# Shaping a nanobody against a bacteriophage protein

The target is a bacteriophage protein from Acetobacteraceae, possibly a single domain of it, and the binder is a nanobody of 114 residues.

Target sequence: MSTYVPRGIRNNNPGNLDYVGQAGSHLETGVPDPRFAVFPTMADGIRALRDQLLRYTAHGMDTIAAIIDVYAPPIENATNAYIAVLCSRMGVQPATVLDLNNQATMRQMIYGITLMENGPGHISLNQIDQALAGDSK

Starting design: QVQLVESGGGLVQVGGSLRLSCVVSGSILGLYRVGWYRQAPGKRREMVADIYRGDVTKYAGSVKGRFTISRDNAKKTSYLQMNNVKPEDTGVYYCRLVNDGIYWGQGTQVTVSS

Predicted structure:
């Protein structure tokens, strides 16, 4: 039983990304209904979230509202709360066009998502910065 | 590119059961929102069932309690279990993926005979 450690933290997948064969990842195990990827390190999971966010913006989904509408289920309260927290933290509106190629903006988007997916106290801004800086390839 | 291929359609007697499958291939971000739609001759394509991230499901009123949508992320597959089928369930069934765009399959025919 793993109710103490959030699923995304156990999986090194702080964005709770679906498993779709991402490099170095595998499908989670030991749960009744496996869906999410497991990454080799937390840094890998953070970079995978960045990559997914970049793909959204490359296809014209570059607002909090647009991304979270896909990312979160359409349960009215959950989606609204998700958008509200991200917007409040980032000082923007749901329809504000974000520049996710800007690292300051990307780090905040990643932080907000990981906060909503795992709760507070698991992923820090420094940890995100280190993961993003380590991907010099 | 992203492709959705439906299968499992065919002829089924009233009151019978049928399971449709939708296999997703190509570079996708995940099965975050997958749905099944149907189109009867001369009618608009209508939503039958949707499944969202976190396994939240929605169903058309006409199929609620009879159809069940599910997914298997490892196989990149969505399923529509159709039970207690009725003549009005006849139509072409389409799989729909909402990801970094909206993607549709080519459809599979379901025909309910008396």
């Amino acid at each position: 039983m793993s109710t103490y450690v959030p699923r995304g933290i156990r999986n090194n997948n702080p964005g709770n990304l679906d498993y779709v064969g991402q490099a170095g990842s595998h499908l989670e195990t030991g749960v009744p209904d496996p869906r999410f990827a497991v990454f080799p390190t937390m840094a890998d999971g953070i970079r995978a979230l960045r990559d997914q966010l970049l793909r959204y913006t490359a296809h014209g989904m570059d607002t909090i509202a647009a991304i979270i509408d896909v990312y979160a289920p359409p349960i009215e309260n959950a989606t609204n709360a998700y958008i509200a927290v991200l917007c409040s933290r980032m000082g923007v509106q749901p329809a504000t066009v974000l520049d996710l190629n800007n690292q300051a903006t990307m780090r905040q988007m990643i932080y907000g998502i990981t906060l909503m997916e795992n709760g507070p106290g698991h992923i820090s801004l420094n940890q995100i910065d280190q993961a993003l800086a380590g991907d010099s390839k | 590119q992203v492709q959705l291929v439906e299968s499992g359609g065919g002829l089924v007697q009233v009151g019978g059961s049928l399971r449709l499958s939708c296999v997703v291939s190509g570079s996708i971000l995940g099965l975050y929102r997958v749905g099944w739609y149907r189109q009867a001759p001369g009618k608009r394509r209508e939503m039958v069932a949707d499944i969202y991230r976190g396994d939240v499901t929605k169903y058309a009123g006409s199929v609620k309690g009879r159809f069940t949508i599910s997914r298997d992320n490892a196989k990149k597959t969505s399923y529509l279990q159709m039970n207690n089928v009725k003549p009005e369930d006849t139509g072409v069934y389409y799989c729909r993926l909402v990801n970094d765009g909206i993607y549709w399959g080519q459809g599979t025919q379901v025909t309910v005979s008396s």

All structures and binding effects here are computed, not measured, and may be mistaken. Residues are numbered sequentially along each chain, without an antibody numbering scheme.

The starting design meets the target with all three binding loops. In CDR1, Ser27 and Leu29 engage the target's helical Arg55, while Tyr32 lies against its Asp18 and Gln52. In CDR2, Tyr52 and Val56 rest on a proline-bearing target loop, and Arg53 and Asp55 form salt bridges with the target's Glu117 and Arg35, respectively. In CDR3, Asp100 sits against the target's His59.

Each trial makes replacements in the reference, the best design so far, and is compared with it.

## 1. Asn99 to Phe

The Phe99 form of the binder is predicted to grip the target about as tightly as the reference. In CDR3, Asn99 only grazes the target's Met61 and Val70, and the ring likewise just brushes the target's Gln52, Arg55 and Tyr56. Binder Leu29 also loses contact with that arginine. The added bulk apparently finds no snug seat, and the starting design remains the reference.

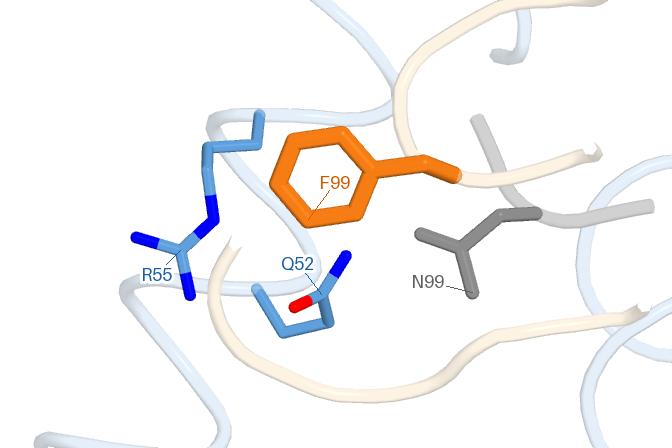
Asn99 to Phe beside target Gln52 and Arg55, with the old side chain gray, the new one orange and target residues blue. Dashes in these pictures mark polar contacts in a single prediction; the text goes by what most predictions agree on, which may be fewer bonds.

## 2. Leu31 to Ile

Compared with the reference, Leu31 to Ile produces much tighter predicted binding. This CDR1 leucine makes only glancing contact with the target's Asp18, whereas isoleucine settles against the target's Tyr71. Its neighbors gain backbone hydrogen bonds: Gly30 to target Asp18 and Gln52, and Tyr32 to Asp18. Branching closer to the main chain may help seat the whole loop. This variant becomes the reference.

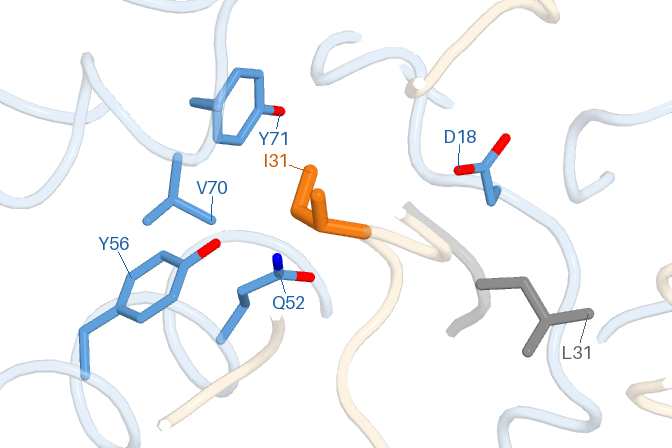
Leu31 to Ile among target Asp18, Gln52 and Tyr71, with the old binder superimposed on the new pose.

## 3. Leu29 to Gly and Gly30 to Arg

Together, Leu29 to Gly and Gly30 to Arg give a binder predicted to be far looser than the reference. In the reference, Leu29 leans on the target's Gln52 and Arg55, and Gly30 makes its backbone hydrogen bonds. The variant has no reliable modelled position on the target. Arginine may crowd a close backbone approach, but this trial cannot separate the replacements. Neither is kept.

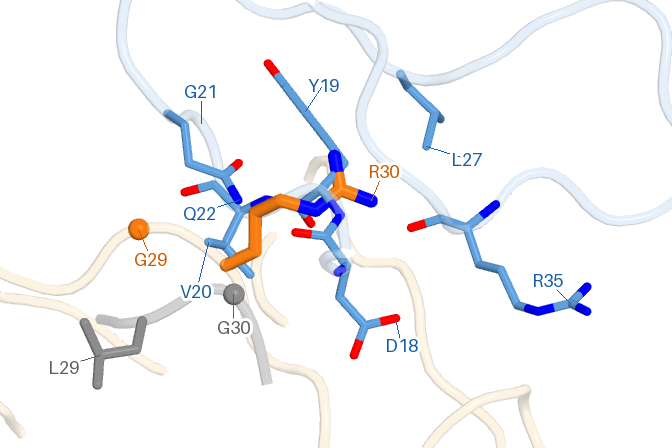
Leu29 to Gly and Gly30 to Arg, overlaid on the reference pose near target Asp18, Val20 and Gln22.

## 4. Gly54 to Asn

With Gly54 to Asn in place, the binder is expected to fall far short of the reference. This CDR2 glycine hydrogen-bonds through its backbone to the target's Arg35. The variant cannot be placed with confidence, and the old contact alone does not explain why. Glycine stays.

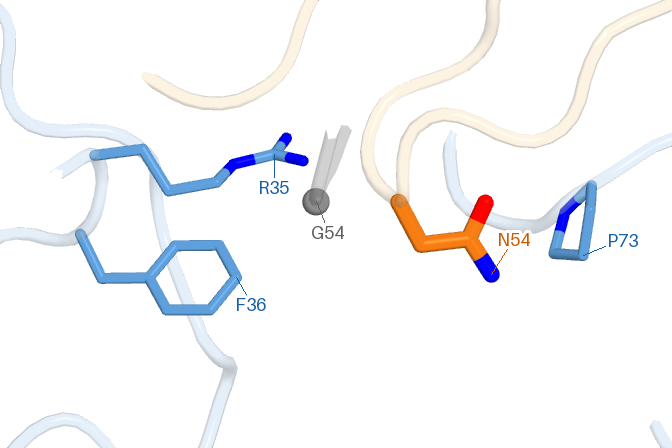
Gly54 to Asn near target Arg35, Phe36 and Pro73.

## 5. Leu29 to Tyr and Asp100 to His

Predicted binding with Leu29 to Tyr and Asp100 to His worsens sharply. Both original residues touch the target's Arg55, and Asp100 forms a salt bridge with it while lying against the target's His59. No dependable arrangement emerges for the variant. Losing the negative charge is a plausible cost, although the tyrosine could also contribute. The reference is unchanged.

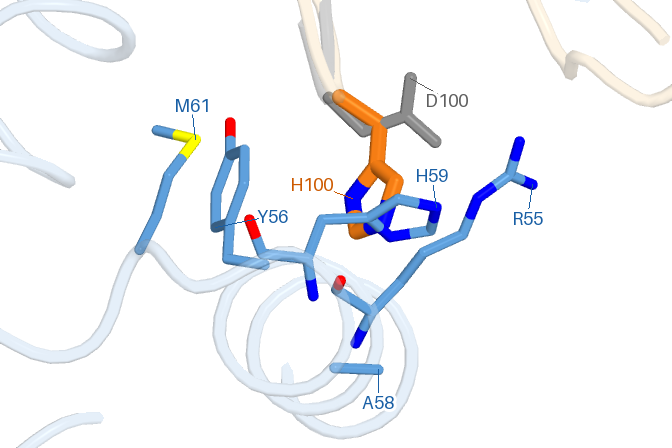
Asp100 to His, overlaid on the reference pose near target Arg55, Tyr56 and His59.

## 6. Tyr52 to Leu

The Leu52 form of the binder is predicted to grip less tightly. In CDR2, Tyr52 covers the target's Pro73 and Pro74, while leucine reaches only Pro74. Binder Val56 also loses Pro73, although Arg53 picks it up and Arg33 gains a hydrogen bond to the backbone of target Val70. Aromatic faces stack well on proline rings, which probably gives tyrosine the advantage. It is retained.

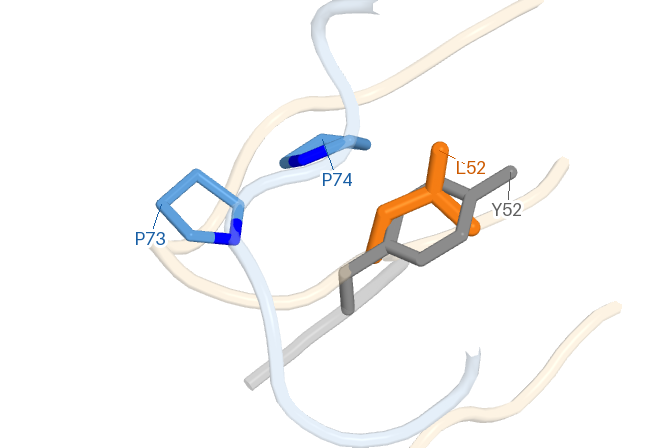
Tyr52 to Leu against target Pro73 and Pro74.

## 7. Arg53 to Tyr

Relative to the reference, Arg53 to Tyr produces far looser predicted binding. This CDR2 arginine hydrogen-bonds to the backbone of target Asn16 and Tyr71, lies against target Asp18 and Tyr71, and pairs with target Glu117. With tyrosine, the complex is too uncertain to describe. A neutral ring presumably cannot replace a long, positive hydrogen-bond donor here, and arginine stays.

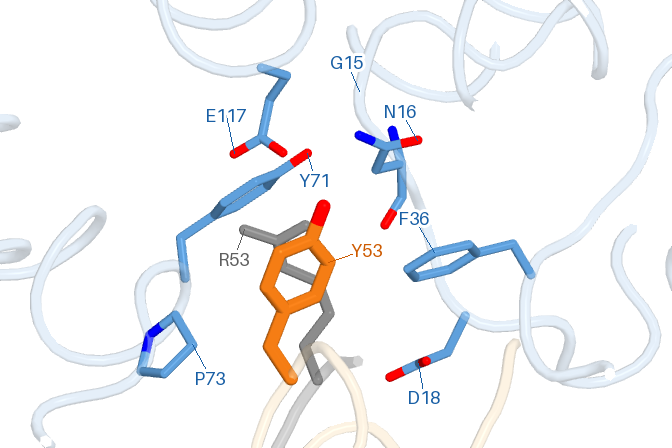
Arg53 to Tyr, overlaid on the reference pose among target Asn16, Asp18, Tyr71 and Glu117.

## 8. Ile28 to Tyr

For Ile28 to Tyr, the prediction is a looser binder than the reference. Either side chain at this CDR1 position rests on the target's Val20. However, binder Tyr32 loses both its hydrogen bond and its packing with target Asp18, while binder Arg33 gains a salt bridge with target Asp69. The larger ring may shift the loop at a net cost, and it is not carried forward.

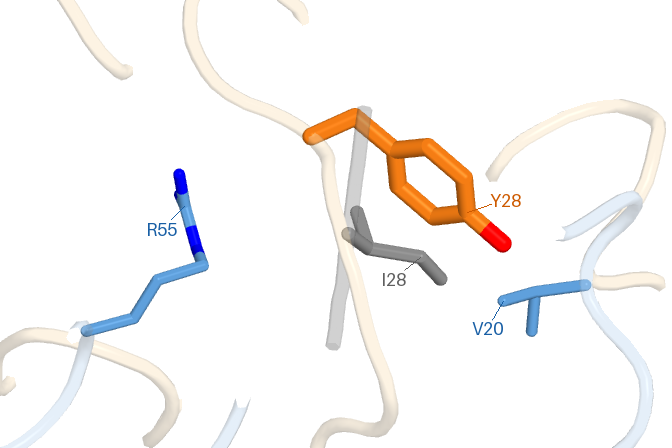
Ile28 to Tyr near target Val20 and Arg55.

## 9. Ile28 to Leu, Arg53 to Lys and Gly54 to Pro

With Ile28 to Leu, Arg53 to Lys and Gly54 to Pro in place, the binder is expected to underperform the reference badly. The original residues engage the target's Val20, Glu117 and Arg35, respectively, and the variant finds no convincing pose. Lysine keeps the charge but offers less hydrogen bonding than arginine, and proline constrains the backbone. No single cause can be assigned, and all three are dropped.

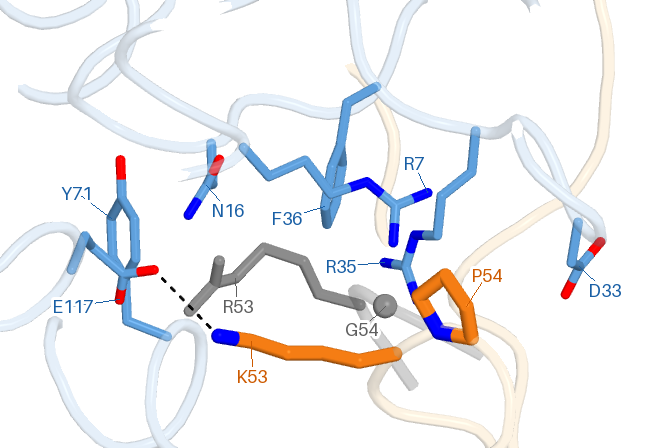
Arg53 to Lys and Gly54 to Pro near target Asn16, Arg35, Tyr71 and Glu117.

## 10. Leu29 to Phe

Predicted binding with Leu29 to Phe holds roughly steady. The ring keeps leucine's contact with target Arg55 but not with target Gln52. Binder Asn73 gains contact with target Val20, while Tyr32 lets go of target Asp18 and Asp100 loses its salt bridge. The contacts do not explain why these losses cost so little. The reference keeps leucine.

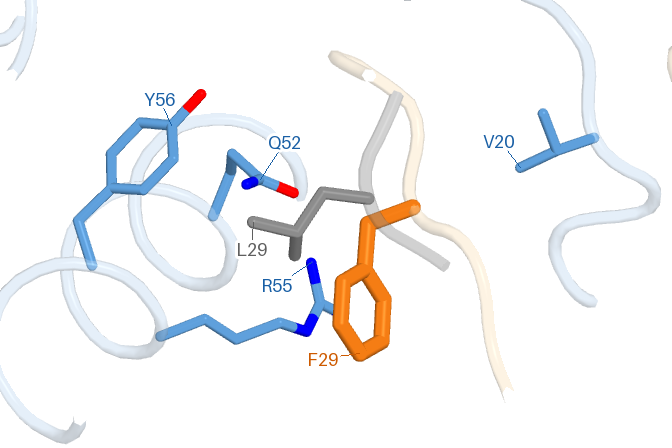
Leu29 to Phe near target Val20, Gln52 and Arg55.

## 11. Gly30 to Ser

The Ser30 form of the binder is predicted to grip far less tightly. Gly30 brings the CDR1 backbone within hydrogen-bonding distance of target Asp18 and Gln52, and even this small addition leaves no trustworthy pose. Together with the arginine variant of trial 3, this suggests that the position needs glycine's small size or backbone freedom. Glycine is retained.

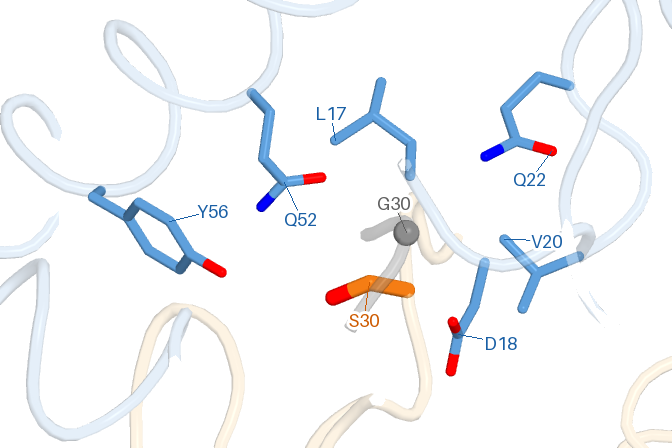
Gly30 to Ser near target Leu17, Asp18 and Gln52.

## 12. Gly54 to Ile and Val56 to Met

Against the reference, Gly54 to Ile and Val56 to Met produce much looser predicted binding. These CDR2 positions originally contact the target's Arg35 and Pro73, respectively. The variant's placement is unresolved, so the contacts cannot show whether the branched isoleucine, the longer methionine or both are responsible. Neither is kept.

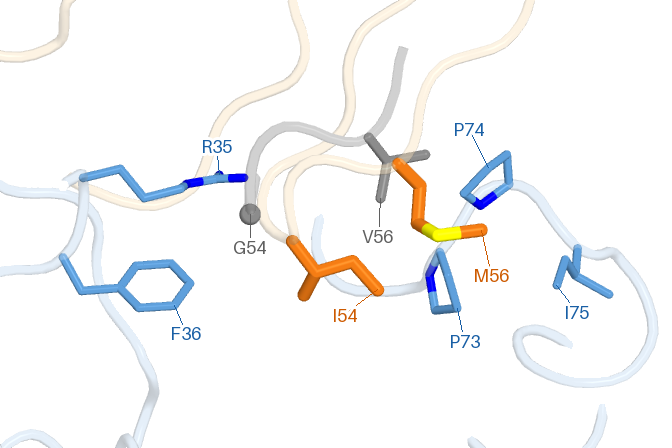
Gly54 to Ile and Val56 to Met near target Arg35, Phe36, Pro73 and Pro74.

## 13. Gly54 to Tyr and Val56 to Ile

Combining Gly54 to Tyr with Val56 to Ile gives a binder predicted to be tighter than the reference. In place of glycine's bond to target Arg35, Tyr54 lies against target Phe36 and hydrogen-bonds to target Asn16 and Glu117. Ile56 extends valine's contact from target Pro73 to Pro74 as well.

Elsewhere in the binder, Tyr52 gains a backbone bond to target Arg35, and Arg53 bonds to the backbone of target Gly15. Framework Arg71 trades a salt bridge with target Asp18 for contact with Arg35. Tyrosine may offer a blend of reach, ring surface and polarity that asparagine, proline and isoleucine lack, although its effect is not isolated from that of Ile56. The pair becomes part of the reference.

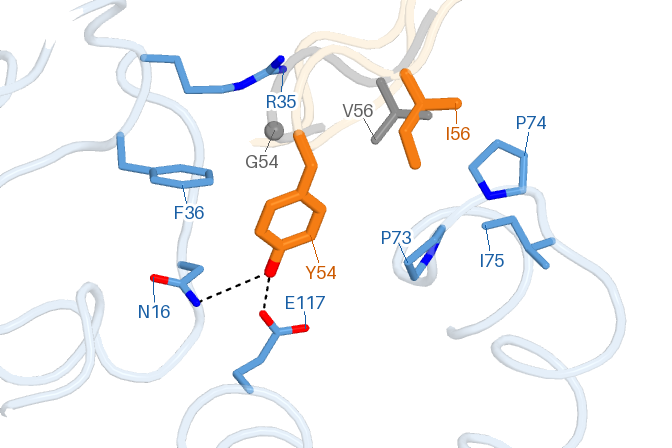
Gly54 to Tyr and Val56 to Ile among target Asn16, Phe36, Pro73, Pro74 and Glu117.

## 14. Tyr52 to Phe, Val98 to Arg and Asp100 to Thr

With Tyr52 to Phe, Val98 to Arg and Asp100 to Thr in place, the binder is expected to trail the reference by a wide margin. Tyr52 originally contacts target Arg35 and Pro74, Val98 rests on target Val70, and Asp100 pairs with target Arg55. The variant cannot be reliably positioned. Adding a positive charge to CDR3 while removing a negative one may clash with that arginine, though the replacements are not tested separately. The reference stands.

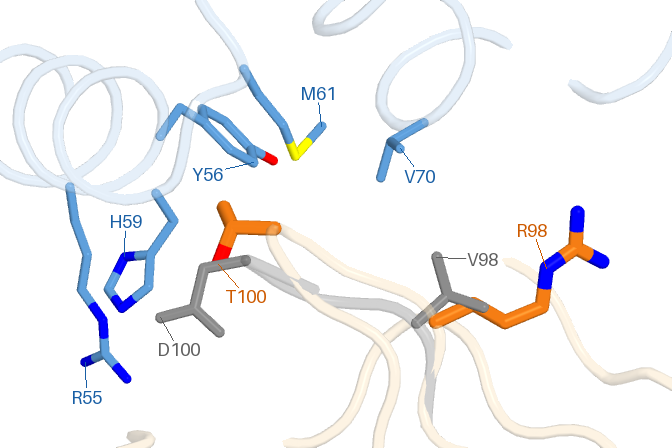
Val98 to Arg and Asp100 to Thr, overlaid on the reference pose near target Arg55, His59 and Val70.

## 15. Leu29 to Gly, Tyr52 to Phe and Asn99 to Asp

Predicted binding with Leu29 to Gly, Tyr52 to Phe and Asn99 to Asp improves. Gly29 gives up leucine's packing against target Gln52, Arg55 and Tyr56. Phe52 preserves tyrosine's contacts with target Arg35 and Pro74, so the hydroxyl seems dispensable. Where Asn99 only skims the surface, Asp99 hydrogen-bonds to target Gln52 and Tyr56.

Binder Tyr32, Ile56 and Lys76 gain contacts with target Arg35, Ile75 and Val20, respectively, while Arg53 loses target Gly15 and Val98 loses target Val70. Glycine may make room for the aspartate, but the credit belongs to the set, which is carried forward. The tolerance of Gly29 and Phe52 here points toward their companion replacements as the trouble in trials 3 and 14.

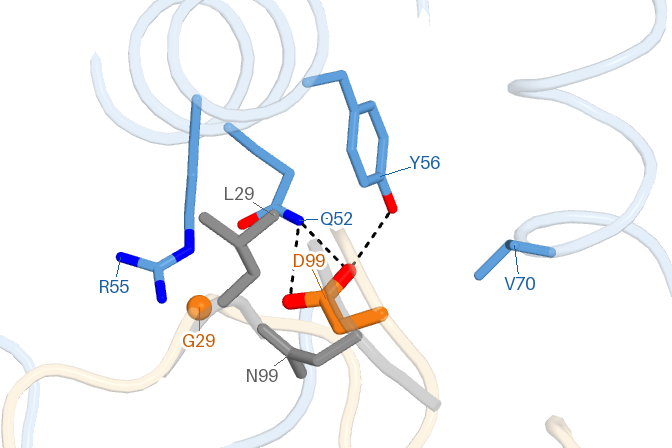
Leu29 to Gly and Asn99 to Asp near target Gln52, Arg55 and Tyr56.

## The final design

The variant from trial 15 is the best overall, with a confidently modelled interface and far stronger predicted binding than the start. Its new residues are Gly29, Ile31, Phe52, Tyr54, Ile56 and Asp99.

Final sequence: QVQLVESGGGLVQVGGSLRLSCVVSGSIGGIYRVGWYRQAPGKRREMVADIFRYDITKYAGSVKGRFTISRDNAKKTSYLQMNNVKPEDTGVYYCRLVDDGIYWGQGTQVTVSS

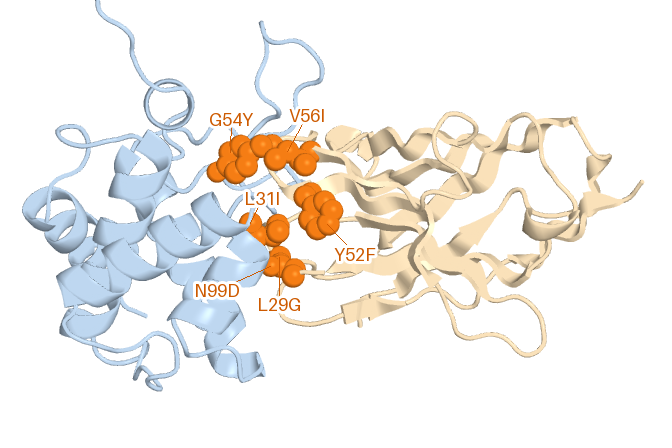
The whole final complex, with the target pale blue, the binder pale orange and side chains that differ from the start as orange spheres.

## What this target wants from a binder

In CDR1, the predictions favor a close backbone approach to target Asp18 and Gln52 through Gly30 and Tyr32. Ile31 suits the target's Val70 and Tyr71, and Ile28 suits its Val20. Position 29 is more permissive.

In CDR2, they favor an aromatic ring at 52 and isoleucine at 56 against the target's proline loop. Arg53 and Tyr54 both engage target Glu117, while Asp55 pairs with target Arg35. In CDR3, they favor aspartates at 99 and 100, facing target Gln52, Arg55, Tyr56 and His59.

The predictions argue against a side chain at binder position 30, tyrosine at 28, leucine at 52, asparagine at 54 and replacing Arg53. Losing the charge at 100 also looks unfavorable, although that evidence comes only from combined replacements.